Interviewer: The target is acyl carrier protein from Cyanophyceae: MSNQPLTTLEKSTITSEIVSLILANVRDIAEEQDIEISDNLDENTPLFGKHGLFDSLGLVSLVVAVEEAIADKYGVTVSLADEKAMSQKHSPYRNISSLAEYASSLIPTET

The starting nanobody, numbered sequentially along its chain, is: QVQLQESGGGLVQPGGSLRLSCAASGTFDSLFPIGWYRQAPGKERELVASILPGGRLYYAESVEGRFTISRDNVKNTLYLQMNSLKPEDTAMYYCRDVLYDSWGQGTQVTVSS

The predicted pose of the binder on its target:
Amino acid sequence: MSNQPLTTLEKSTITSEIVSLILANVRDIAEEQDIEISDNLDENTPLFGKHGLFDSLGLVSLVVAVEEAIADKYGVTVSLADEKAMSQKHSPYRNISSLAEYASSLIPTET
Amino acid sequence: QVQLQESGGGLVQPGGSLRLSCAASGTFDSLFPIGWYRQAPGKERELVASILPGGRLYYAESVEGRFTISRDNVKNTLYLQMNSLKPEDTAMYYCRDVLYDSWGQGTQVTVSS
């Protein structure tokens, strides 16, 4: 077991879990919309913009699916498109990693 | 890709008004946040006002009651009506569309007697 504080370990675990949630939903939405995706899909995959997987409608579908998955898994309601997204230095919608990190920041941690 | 161009800044006396415009090269997506920031010399850029999904509005405490954000989806233009201007409002004002990670080039507002 790690000697790190429980709060730090919980944050790292939550972020990893959200990356997995996003990856699964990216695959589902891409299949539904006949979007070809690489076997190398990972957290650095662009979601929107230049080289991004999705147009705005696909991205909305993903955001809604991720919000629902977070509510189901963590029991909290978050909005990934609220004013706090405006406070981010870079768009949270750029790639899977940026979306996961932003979403993780909205989930309360319990010690 | 969306390009943004701010206009409407200028020199105004305290108590005066200005209306800023931000023309977009494409349609604003109503499902993602858009808004106005400002940056005074030597300070970090701060969020001033935004339009959120569902039409909900956000204002920084320092401008609430004096500034009004709005948009025209036909003209693809975001506005900031600034009333009762104070010297503290002096800054470069930027619009941002967070979906595209896009910023405008800014328009200067100077409030001085």

Designer: All structures and binding effects here are computed predictions, not experimental measurements.

Interviewer: The first trial is S50→Q, in the binder's CDR2. Better, worse or a tie?

Designer: Predicted to be worse. S50 rests against target M86. With glutamine, the binder's placement is too uncertain to read contacts from. A longer side chain may not fit here.

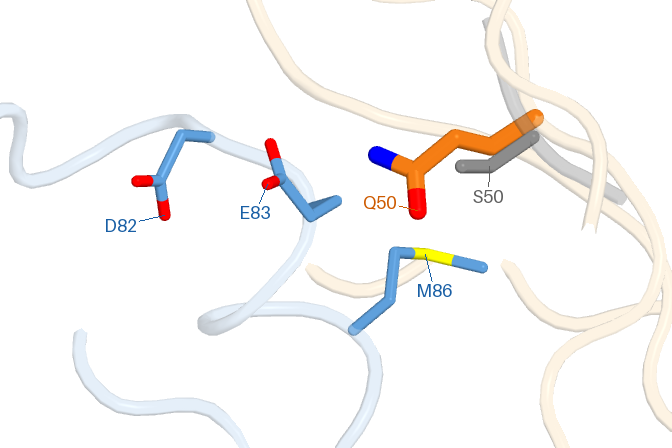
S50→Q near target D82, E83 and M86, with the old side chain gray, the new one orange and target residues blue. Each close-up shows one of several predicted models, with close polar atoms joined by dashes; some don't hold up in repeat predictions, and the text doesn't count them.

Interviewer: Next come L52→E in CDR2 and D101→N in CDR3, together. Should binding rise, fall or hold?

Designer: It is predicted to fall. L52 lies against target D82 and E83, while D101 touches target H90 and S91 and hydrogen-bonds to the S91 backbone. The variant has no reliable pose. Glutamate might repel the two acids, but either edit could be responsible.

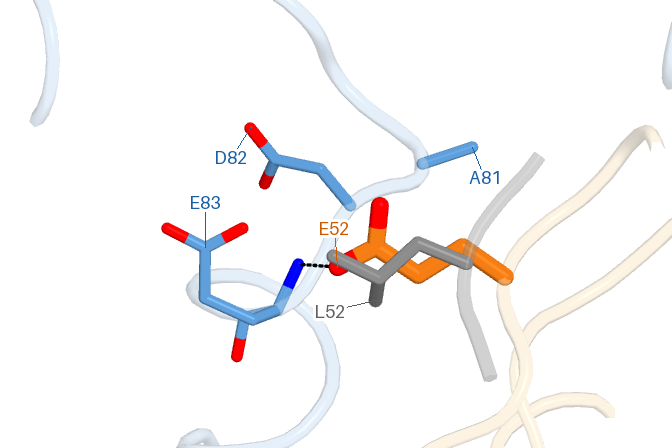
L52→E near target A81, D82 and E83.

Interviewer: Does G35→A, in CDR1, undermine the running best?

Designer: No, it keeps pace in the prediction. Both residues only graze target M86. Binder Y37 and S50 lose their packing on M86, and L52 its packing on target E83, at no evident cost.

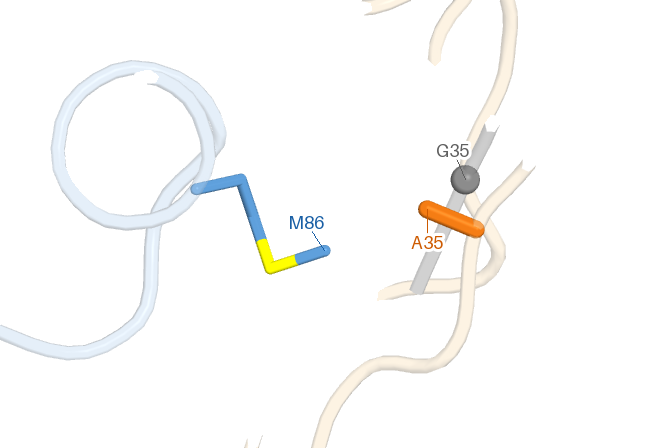
G35→A near target M86.

Interviewer: How would you rate D29→N, also in CDR1?

Designer: A predicted tie. Aspartate and asparagine both hydrogen-bond to target S56, so the negative charge seems unnecessary.

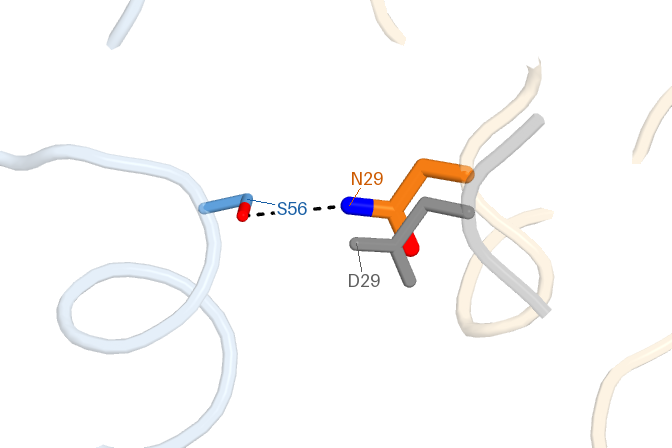
D29→N near target S56.

Interviewer: What is expected of R56→K, in CDR2?

Designer: It is likely to keep its binding. The binder's R56 forms a salt bridge with target D82, which the shorter lysine hardly reaches. Binder D101 also slips off target H90. Neither contact appears essential.

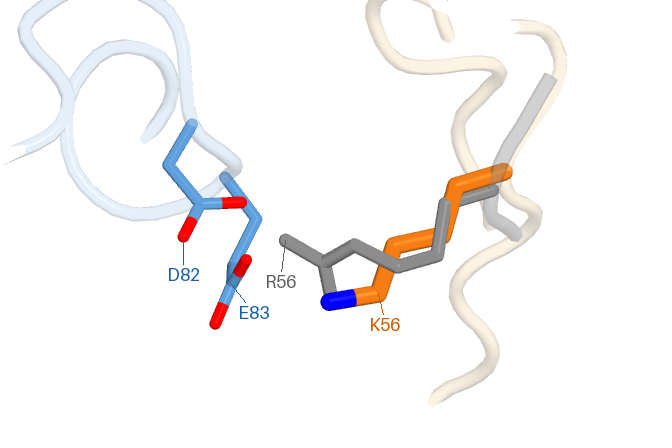
R56→K near target D82 and E83.

Interviewer: Does I34→L, in CDR1, set the design back?

Designer: No, it is computed to stay level. Either isomer just brushes target M86. The binder again loses the R56 salt bridge and D101's contact with target H90, further suggesting that both are dispensable.

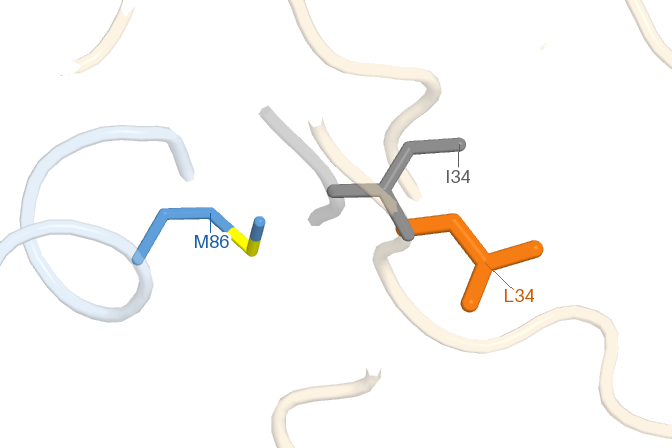
I34→L near target M86.

Interviewer: Where does D29→R land?

Designer: Another predicted tie. The hydrogen bond to target S56 fades to a faint touch, and binder R96 loses its bond to the target's M86 backbone. Position 29 seems to tolerate even a charge reversal.

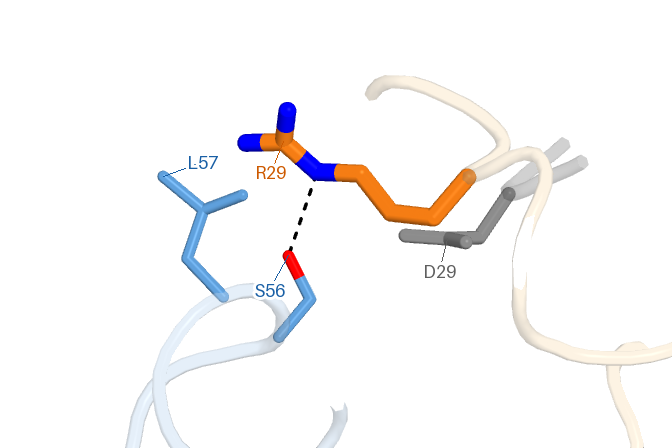
D29→R near target S56 and L57.

Interviewer: Would Y58→N, in CDR2, keep, gain or lose binding?

Designer: It is likely to gain. Tyrosine leans on target E83, whereas asparagine hydrogen-bonds to it, and binder F32 picks up target A81. A small hydrogen-bond donor plausibly suits this acidic spot better than a ring. The variant becomes the running best.

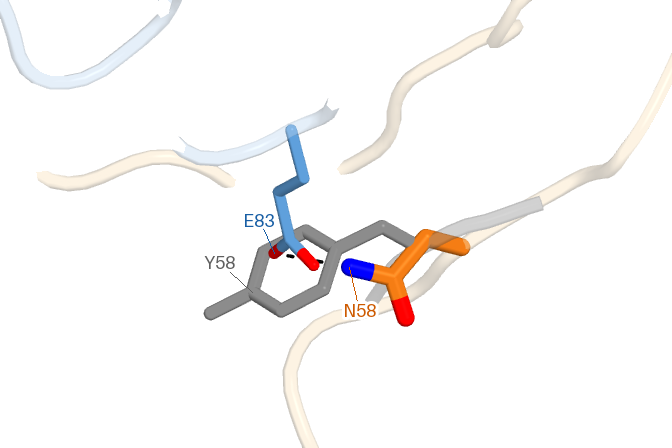
Y58→N near target E83.

Interviewer: Do L31→F in CDR1 and V98→L in CDR3 undermine that?

Designer: No, they are predicted to build on it. L31 touches only target V60, but phenylalanine covers V60, V63, V64 and A81, while binder F32 gives up A81. V98 contacts target M86 and Y93, and leucine adds A85, S91 and P92, keeping the backbone hydrogen bond to S91. Both larger side chains seem to bury more hydrophobic surface, though the credit cannot be divided. Both join N58 in the running best.

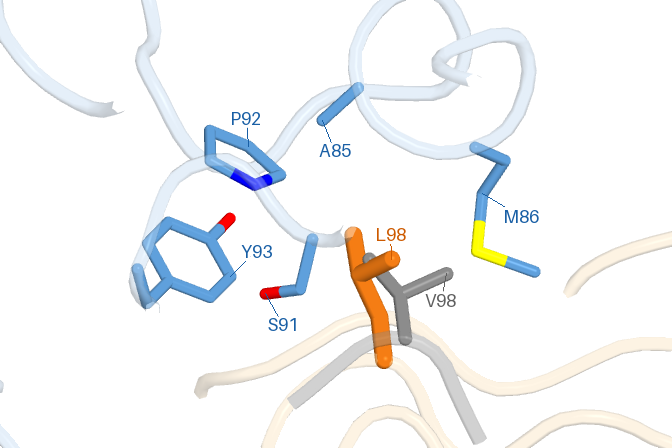
V98→L near target A85, M86, S91, P92 and Y93.

Interviewer: What is the verdict on L98→F with L99→V, both in CDR3?

Designer: Predicted to be far worse. F98 touches the same target residues as leucine but loses the backbone hydrogen bond to S91. V99, like L99, sits against target F48. The ring may push the loop out of place, or valine may fit poorly; this trial cannot separate them.

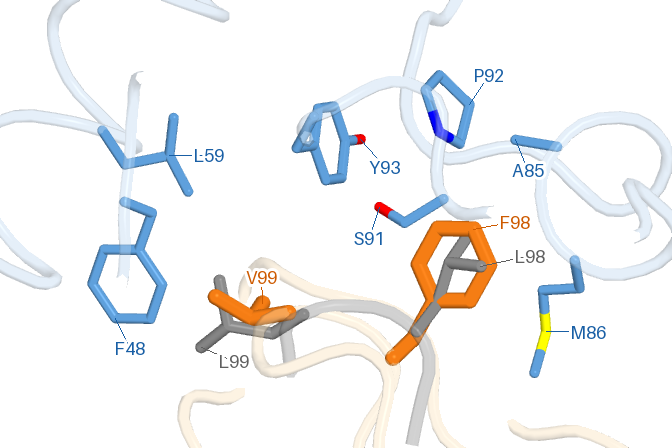
L98→F and L99→V near target F48, L59, A85, M86, S91, P92 and Y93.

Interviewer: What should L99→I do to binding by itself?

Designer: It is expected to weaken it. Isoleucine keeps target F48 and adds L59, so the contacts don't explain the loss. Perhaps branching next to the backbone, which valine shares, suits this loop badly.

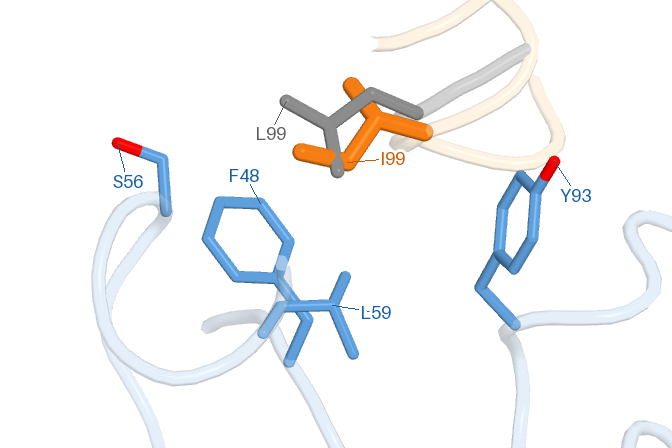
L99→I near target F48, S56, L59 and Y93.

Interviewer: Does F31→P compromise the running best?

Designer: Yes, severely, according to the prediction. Proline retains target V60 but lets go of V63, V64 and A81. Binder F32 picks up V63, while D29 loses its hydrogen bond to target S56. Proline covers much less of this hydrophobic patch and may also distort CDR1.

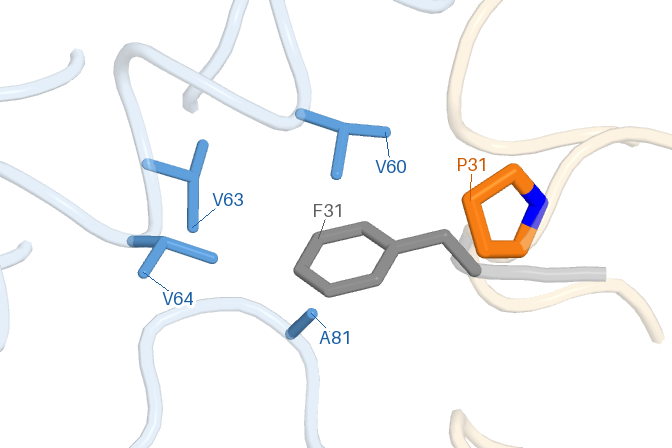
F31→P near target V60, V63, V64 and A81.

Interviewer: How does the pair S50→L and Y100→S rate?

Designer: Far worse, as modelled. In CDR2, S50 now only skims target E83 and M86, and leucine presses against both. In CDR3, Y100 rests on target F48, whereas serine finds no lasting partner. Elsewhere in the binder, L47 leaves target M86 as R96 moves against it, N58 leaves target E83, and R96 loses a hydrogen bond to the target's K89 backbone. Crowding at 50, the missing ring at 100, or both could be the cause.

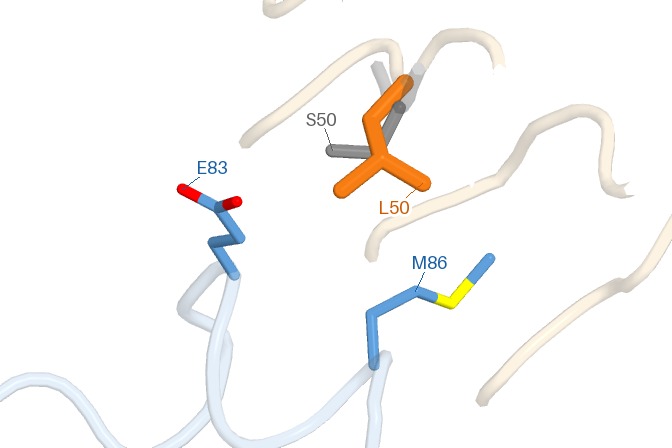
S50→L near target E83 and M86.

Interviewer: What is the outlook for L98→I?

Designer: It is likely to keep its binding. Isoleucine preserves leucine's packing and the backbone hydrogen bond to target S91, so either shape seems to fit. Binder N58, which only lies against target E83 in the running best, regains its hydrogen bond. L98 stays.

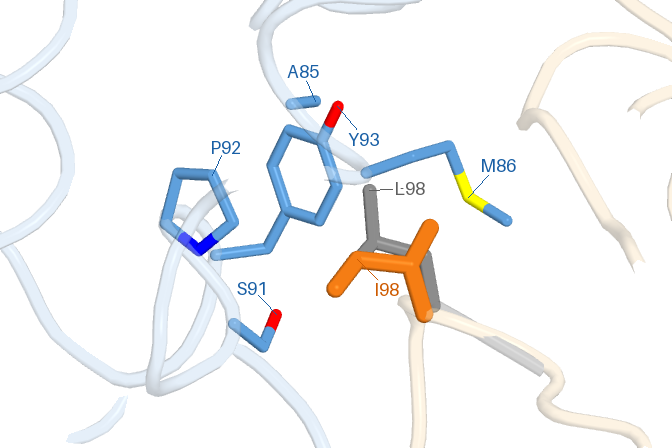
L98→I near target A85, M86, S91, P92 and Y93.

Interviewer: Does L99→Y undercut what already works?

Designer: Yes, the predicted loss is large. Tyrosine abandons target F48 for S56 and L59, hydrogen-bonding to the S56 backbone, and binder Y100 loses F48 too. The new bond apparently cannot make up for uncovering that ring.

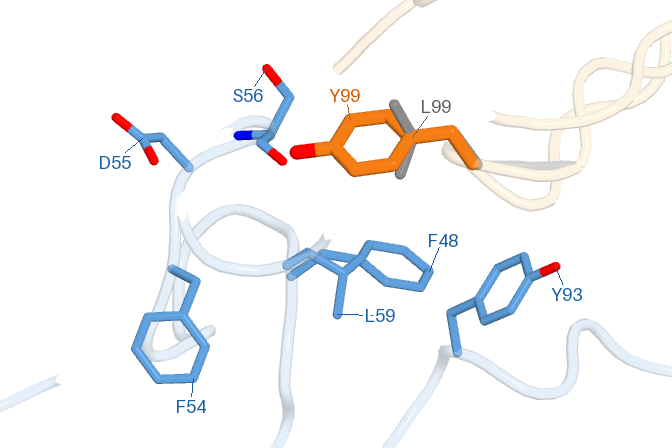
L99→Y near target F48, F54, D55, S56, L59 and Y93.

Interviewer: Is S30→D, in CDR1, better, worse or a tie?

Designer: A computed tie. Neither residue holds a contact with the target, so the added charge probably has little to act on.

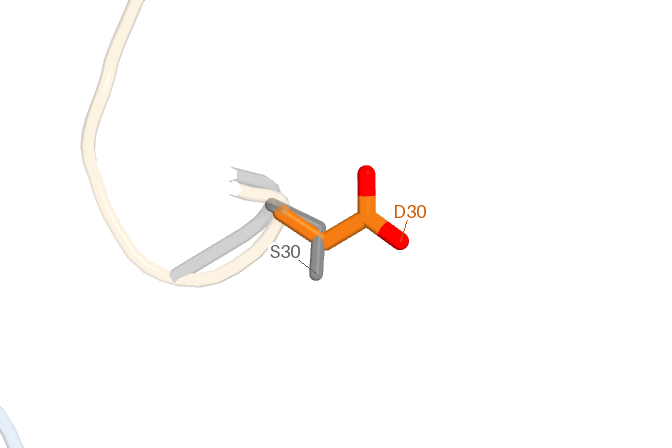
S30→D, with no target residue close enough to be drawn.

Interviewer: Which way should binding move with Y100→W?

Designer: It is expected to hold. Tryptophan lies against target F48 as tyrosine does. Either aromatic seems to serve, and the larger one finds no new partner.

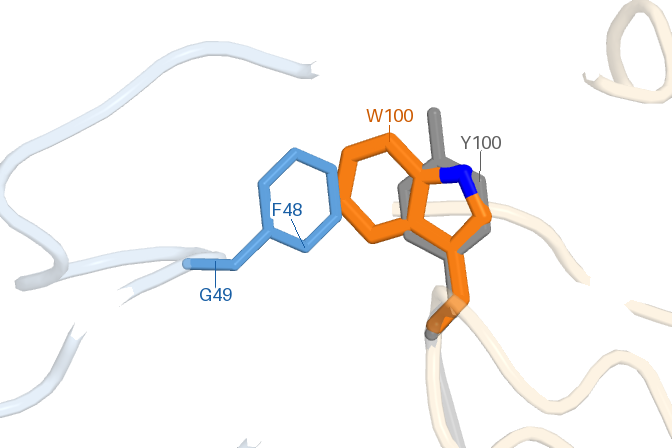
Y100→W near target F48 and G49.

Interviewer: Does L52→D weaken the running best?

Designer: Yes, it is predicted to. Aspartate keeps leucine's contacts with target D82 and E83 and adds a hydrogen bond to the E83 backbone, while binder P33 gains D82. But it also puts negative charge close to E83. Repulsion probably outweighs the gains, which fits the earlier pair containing L52→E.

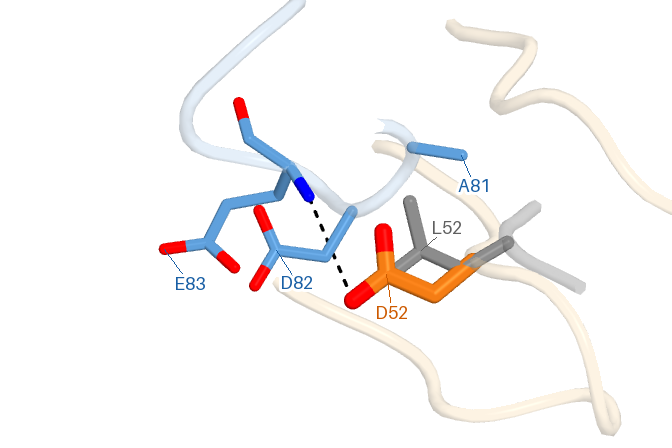
L52→D near target A81, D82 and E83.

Interviewer: Which design comes out best overall?

Designer: The one carrying L31→F, Y58→N and V98→L. It is predicted to be far better than the start, with moderate confidence in its interface: QVQLQESGGGLVQPGGSLRLSCAASGTFDSFFPIGWYRQAPGKERELVASILPGGRLNYAESVEGRFTISRDNVKNTLYLQMNSLKPEDTAMYYCRDLLYDSWGQGTQVTVSS

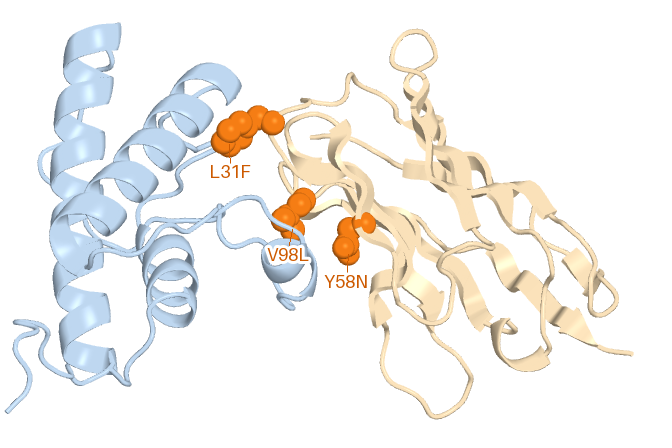
The whole final complex, with the target pale blue, the binder pale orange and side chains that differ from the start as orange spheres.

Interviewer: What does this target want from a binder?

Designer: The predictions favor well-fitted hydrophobic contact. In CDR1, that means a large side chain such as F31 over target V60, V63, V64 and A81, with binder F32 against target L59, V60 and Y93. Target M86 is surrounded by binder P33, Y37, L47 and L98. Position 98 takes leucine or isoleucine, with its backbone bonded to target S91. Target F48 is best served by leucine at 99 and an aromatic at 100.

Near the target's acidic D82 and E83, they favor uncharged residues: leucine at 52, asparagine at 58 and probably a small one at 50. Binder Y37, R96 and D101 add hydrogen bonds to the target's backbone, though none is tested alone. Positions 29, 30, 34, 35 and 56 tolerate the edits tried.

They disfavor proline at 31, an acid at 52, glutamine at 50, and isoleucine or tyrosine at 99. Phenylalanine at 98, valine at 99, leucine at 50, serine at 100 and asparagine at 101 are suspect, but appear only in paired edits.